Designing a nanobody against an actinomycete PqqD family protein

The site on this target, a PqqD family protein of the HPr-rel-A system from Actinomycetes, posed a mixed chemical problem. Its helices, strands and loops placed greasy side chains among acidic, basic and amide groups, so a binder had to bury nonpolar surface without stranding polar atoms. All structures and effects on binding described here came from prediction, not from laboratory tests.

Target sequence: MTLRPRAQVTMTRADDGMVVLDERTGRYWQLNHSAAYMLERLVDGDTVDQVAEHVAASAGVDTADVRSDVDAFIGRLRHAGLIAE

Starting nanobody: QVQLVESGGGSVQAGGSLRLSCAASGTFFSLSPVGWFRQAPGKEREGVAALRIFPRATYYADSVKGRFTVSLDNAKNTVYLQMNSLKPEDTALYYCAAGFLGGNIWDVPEEYDYWGQGTQVTVSA

Predicted starting complex, target first:
Amino acid sequence: MTLRPRAQVTMTRADDGMVVLDERTGRYWQLNHSAAYMLERLVDGDTVDQVAEHVAASAGVDTADVRSDVDAFIGRLRHAGLIAE
Amino acid sequence: QVQLVESGGGSVQAGGSLRLSCAASGTFFSLSPVGWFRQAPGKEREGVAALRIFPRATYYADSVKGRFTVSLDNAKNTVYLQMNSLKPEDTALYYCAAGFLGGNIWDVPEEYDYWGQGTQVTVSA
């Protein structure tokens, strides 16, 4: 299932990360480079497992550990109201 | 999984200085957004300082402004809290906190996803 930003959420990539703006509320968040990568891949249709595998391979670490971080990230996005249900 | 380990705590006399370090380990984690919190016995955990990297911003509790400085060394994946002119009321367990998202509300613990175990700072009169 493709992760979908909520309507009127704008994502703007910057040098060291990303700014996410909720245009309805005027609230914004700063995402670090790792979070920006994860968000972009998930929006493009990568699965959580695919993102975790790519990051784990790049970093030379266990995929299960990265999977936990990706799951936490999605939870945080949902709690902040940035993604559609 | 991201892990945060604080170090640099200890005992110091009033007017002294300490430098706390928070080292992150994990596969892809960068220490931004990052914050420092503290908790004295019988009190609620409170925000001390925080750092954002784009646009770059630093935040401080009024009680520590001018005395504490937060900084980040990306090469070492480590954040520092330089604490100068320490006072007995600075005595607390100091926590490093980090997350994937950081808003302009910097001093709310619920906005951070990962926490260290804390390092004790004790300031004697």

Residues are numbered sequentially along each chain, not by an antibody scheme. The starting nanobody, which had no reliable pose on the target, was the first incumbent, the design against which new mutations were judged.

1. Round 1 made I53V and P55T in CDR2 and F100Y in CDR3: a predicted impairment of binding. The mutations trimmed an aliphatic side chain, freed a proline-constrained backbone and added a hydroxyl to a ring. Neither design docked convincingly, so contacts could not explain the loss.

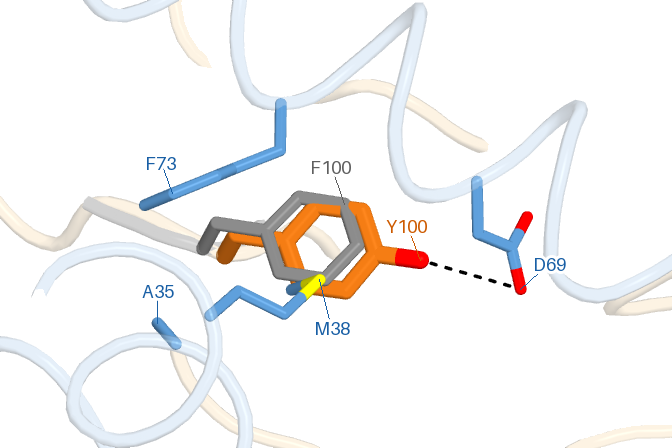
The binder's F100Y with target A35, M38, D69 and F73, with old side chains gray, new ones orange and target residues blue, as in all the close-ups. These views use one predicted model apiece and draw its polar contacts as dashes; only those that persist from model to model count as bonds in the text.

2. After F28V and S30R in CDR1, the binder was predicted to bind about as before. Shrinking an aromatic residue and adding a positive charge left the pose unresolved, and the starting design remained the incumbent.

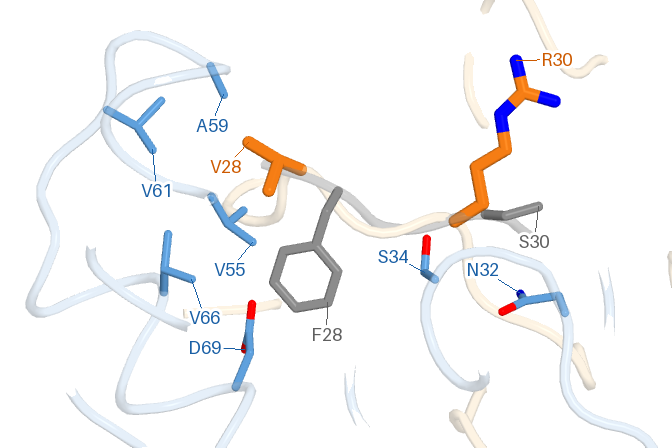
F28V and S30R with target N32, S34, V55, A59, V61, V66 and D69.

3. The binder was changed by G102Y in CDR3. What followed was no net effect on predicted binding. The tyrosine lay against target Q30 and hydrogen-bonded to it, including backbone to backbone. The glycine had no dependable placement for comparison, and the mutation was not kept.

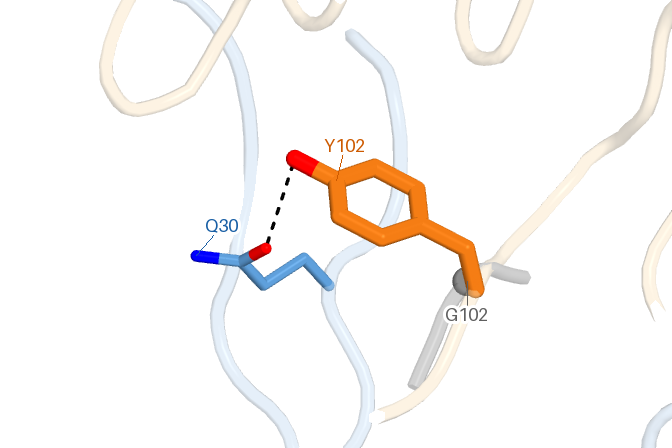
G102Y with target Q30.

4. With T27S and S30N in CDR1, recognition of the target was predicted to continue unaltered. Binder S27 hydrogen-bonded to target D69, while binder N30 rested against N32 and hydrogen-bonded to S34. These were sensible polar pairings, but they may only have replaced bonds to water. Neither mutation was retained.

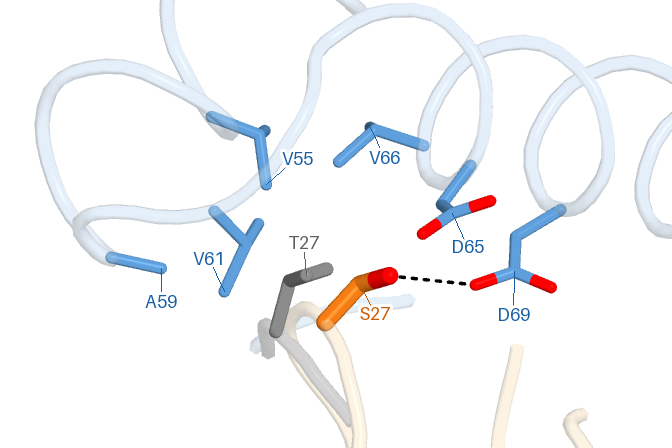
T27S with target V55, A59, V61, D65, V66 and D69.

5. With T27V in CDR1 and E111Q in CDR3, the target was expected to be held more weakly. One mutation removed a hydroxyl and the other a negative charge, with little change in shape. Without a trustworthy pose on either side, I could not apportion the loss.

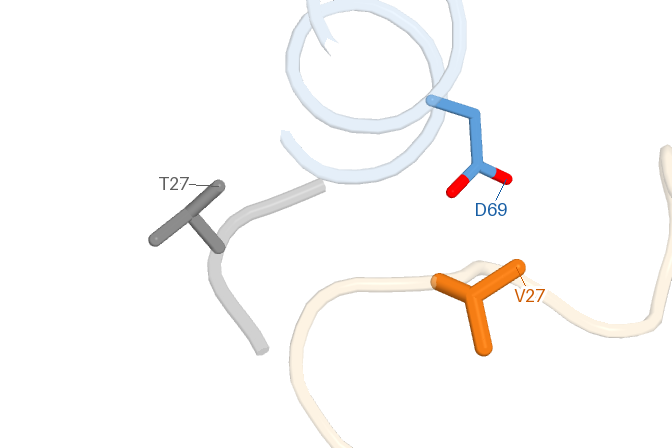
T27V with target D69, the old binder laid onto the new pose.

6. Round 6 made E111D alone, in CDR3: a predicted improvement in binding. Where the glutamate design had no settled pose, binder D111 lay against target R76 and formed a salt bridge with it. The charge was unchanged, so the shorter, less flexible side chain presumably presented its carboxylate better. This became the incumbent.

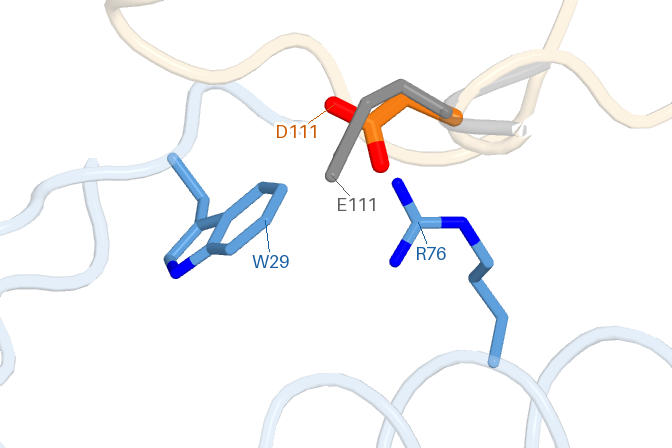
E111D with target W29 and R76.

7. After R52Q and I53V in CDR2 and the reversion D111E, the binder was predicted to bind more loosely. Binder R52 had leaned on target Q30, whereas Q52 only grazed H33. V53 brushed target A59, where I53 had made no lasting contact, and E111 lost the salt bridge to R76. The pose shifted, and binder F28 left target M38 and V66. The reversion was a natural suspect, but it was not isolated here.

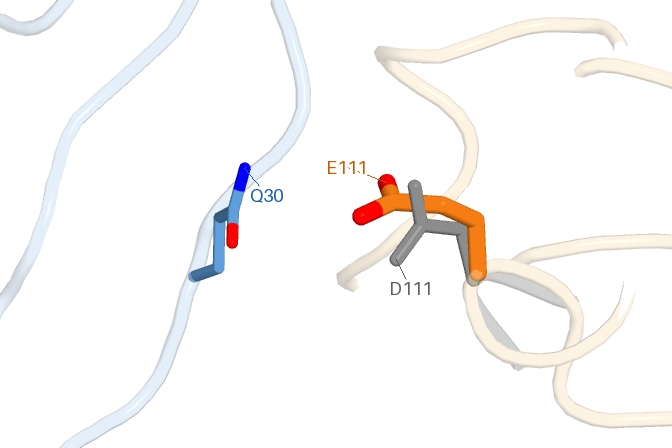
D111E with target Q30, the old binder laid onto the new pose.

8. The binder was changed by T27Y in CDR1 and D111E. What followed was a predicted impairment of binding. T27 had made no consistent contact, but D111 had held target R76, and the variant could no longer be placed reliably. This again fitted a preference for aspartate, although the bulky tyrosine may have contributed. The round 6 design stayed.

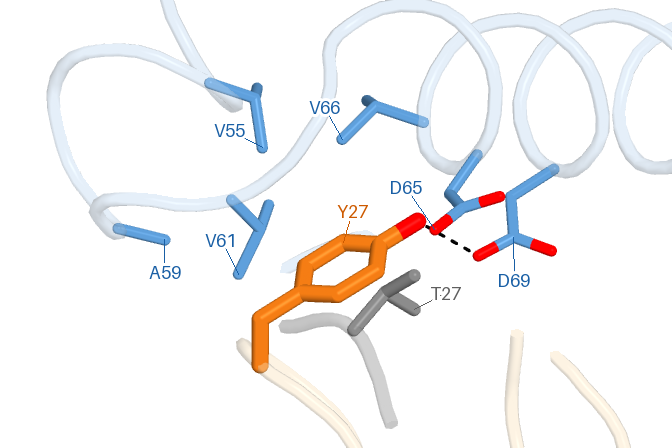
T27Y with target V55, A59, V61, D65, V66 and D69.

9. With F100W, G102S and N104R in CDR3, recognition of the target was predicted to improve. Binder F100 had sat against target M38, D69, A72 and F73. The larger tryptophan gave up A72, reached S34 and A35, and added a backbone-to-backbone hydrogen bond with N32. Binder S102 preserved the glycine's backbone pairing with Q30, while R104 lost the asparagine's pairing with Y28 and barely reached it. The binder's N-terminus also gained hydrogen bonds to target D65 and D69. I suspected the indole covered this partly nonpolar helical surface better, but the mutations were tested only together. All were carried forward.

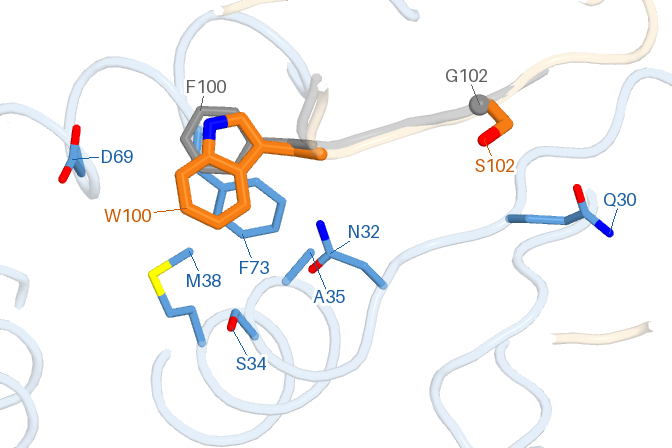
F100W and G102S with target Q30, N32, S34, A35, M38, D69 and F73.

10. With R52T in CDR2 and W100S in CDR3, the target was expected to be held far more weakly. Binder R52 had hydrogen-bonded to target Q30 and W100 had covered the surface around M38 and F73; without them, no credible pose remained. Serine could not replace the indole's nonpolar area, a plausible cause, though R52T may have shared the blame. The variant was dropped.

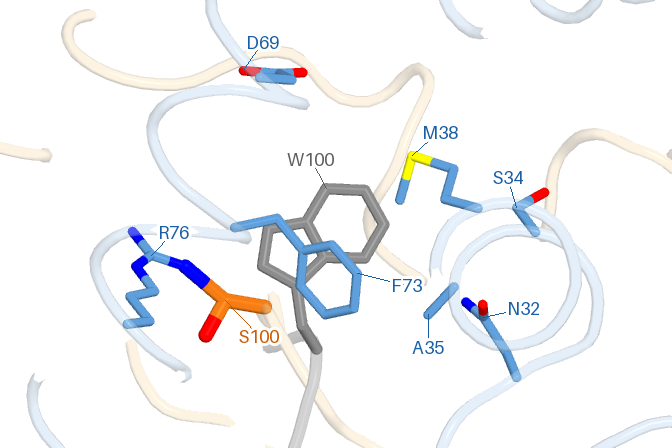
W100S with target N32, S34, A35, M38, D69, F73 and R76.

11. Round 11 made F28I in CDR1 and F54S in CDR2: a predicted improvement in binding. Binder F28 had touched target S34, V55, V66 and D69, while I28 settled among V55, V61 and V66, an aliphatic patch suited to a branched hydrocarbon. Binder F29 moved onto S34 and V55, and T27 gained a hydrogen bond to D69. Binder F54 had spread across target A14, D16 to V19, and Q30. The serine instead touched D16 and N32 and hydrogen-bonded to the D16 backbone. Better-matched chemistry apparently outweighed the lost contact area, and the pair entered the incumbent together.

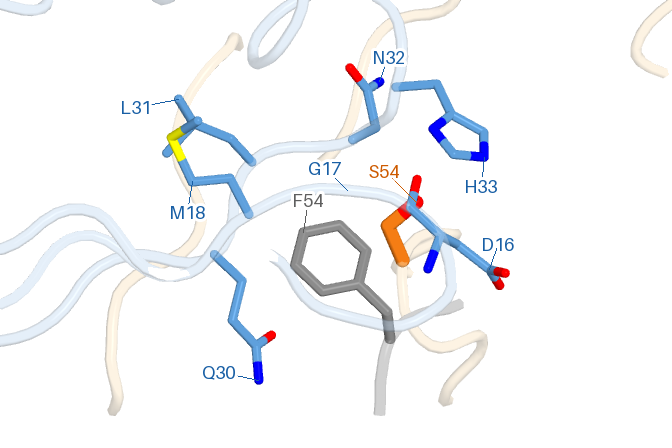
F54S with target D16, G17, M18, Q30, L31, N32 and H33.

12. After F29R in CDR1, the binder was expected to bind more loosely. The phenylalanine had nestled against target S34, M38, V55, V66 and D69, whereas the arginine only skimmed S34 and S58. Binder I53 and S54 also lost contact with target N32. This lone mutation suggested that the largely hydrophobic spot was a poor home for a charged group, even with D69 nearby. F29 stayed.

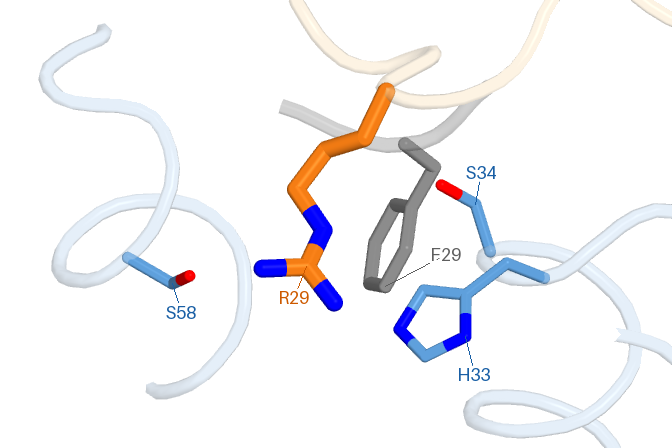
F29R with target H33, S34 and S58, the old binder laid onto the new pose.

13. The binder was changed by G26I in CDR1 and by I53V and S54T in CDR2. What followed was no net effect on predicted binding. Position 26 exchanged a glancing contact with target D69 for one with D65. Binder V53 lost the isoleucine's contact with N32, and T54 lost the serine's hydrogen bond to D16. Gains elsewhere, including binder I28 against target A59, may have compensated. The incumbent stood.

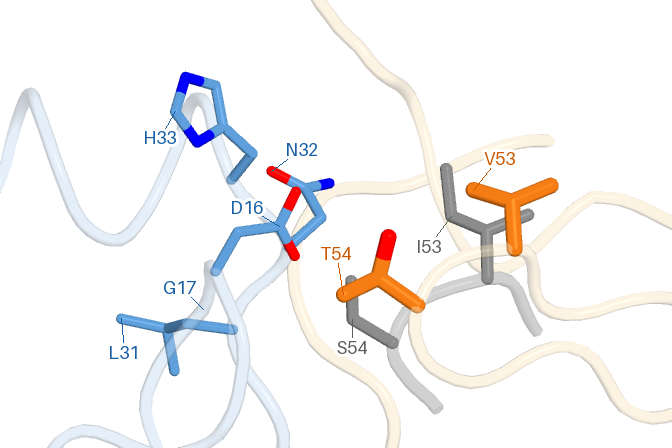
S54T and I53V with target D16, G17, L31, N32 and H33.

14. With D113S in CDR3, recognition of the target was predicted to deteriorate. The aspartate had formed a salt bridge with target R76, which the short, neutral serine scarcely reached. Binder W100 also lost contact with R76, and a new backbone hydrogen bond from binder E110 to that arginine did not make up the difference. The charge pair appeared to matter, and D113 was kept.

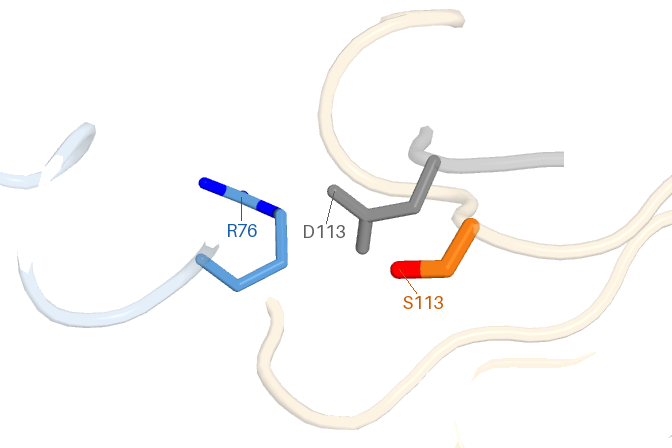
D113S with target R76.

15. With I28M in CDR1, R52Q in CDR2 and D113L in CDR3, the target was expected to be held far more weakly. Binder M28 kept target V55 and reached A59 but left V61 and V66. Q52 hydrogen-bonded to Q30, which R52 had by then only grazed. L113 lay against target A72, abandoning the R76 salt bridge, and W100 again lost R76. This agreed with round 14, although the larger loss could not be assigned to one mutation. None was kept.

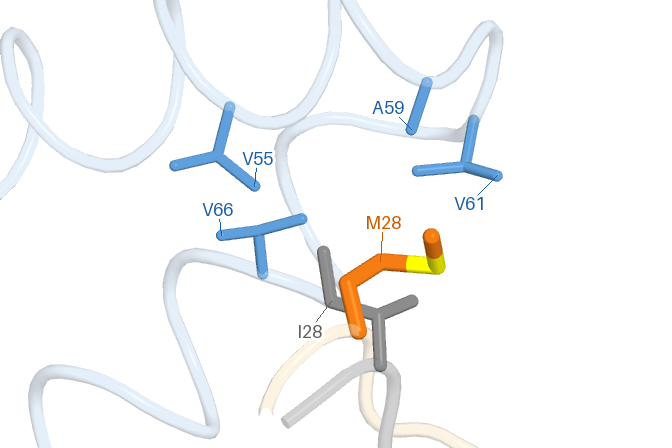
I28M with target V55, A59, V61 and V66.

16. Round 16 made S30R in CDR1 and I53R and A57S in CDR2: a predicted improvement in binding. Binder R30 kept the serine's backbone hydrogen bond to target N32. R53 only brushed D16 and N32, where I53 had rested on N32, and position 57 made no lasting contact before or after. Binder S54 gained a hydrogen bond to D16. Added positive charge near that acidic loop may have helped, but the contacts explained little. All three mutations were kept.

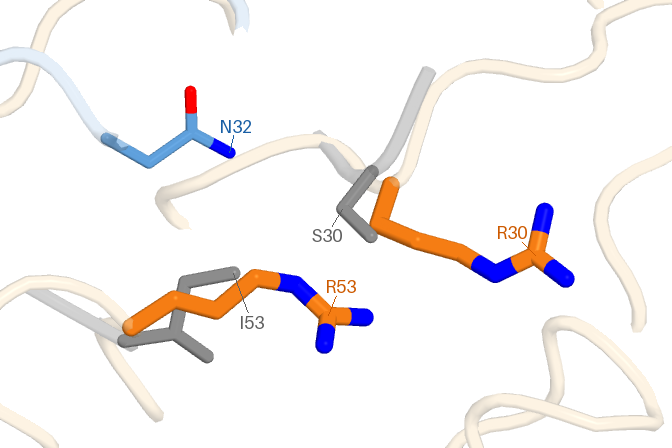
S30R and I53R with target N32.

The round 16 design was the best overall, with a confidently modelled interface and far better predicted binding than the start. It carried F28I, S30R, I53R, F54S, A57S, F100W, G102S, N104R and E111D.

Final nanobody: QVQLVESGGGSVQAGGSLRLSCAASGTIFRLSPVGWFRQAPGKEREGVAALRRSPRSTYYADSVKGRFTVSLDNAKNTVYLQMNSLKPEDTALYYCAAGWLSGRIWDVPEDYDYWGQGTQVTVSA

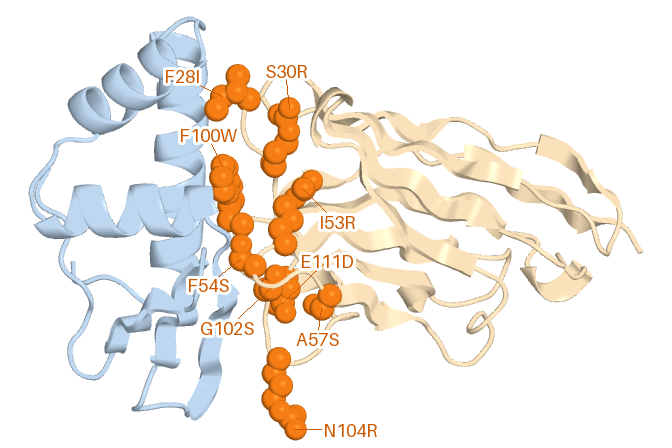
The final complex, with the target pale blue, the binder pale orange and side chains differing from the start as orange spheres.

The predictions favored hydrophobic cover for the target's helices: binder F29 against M38, V55 and V66, an aliphatic I28 beside A59 and V61, and a large aromatic at binder position 100 against M38 and F73. Binder L101, never varied, lay against target W29, L31 and L77. They also favored aspartate at binder position 113 to pair with R76, and at 111, although that residue finally rested on target W29 without its earlier salt bridge.

The polar margins were met by small hydroxyl-bearing residues, binder T27 at target D69 and S54 at D16, and by backbone hydrogen bonds from binder positions 30 and 102 to N32 and Q30. The predictions argued most directly against arginine at binder position 29, loss of the acid at 113 and glutamate at 111. Shrinking W100 or replacing R52 also looked unwise, though both were tested only alongside other mutations.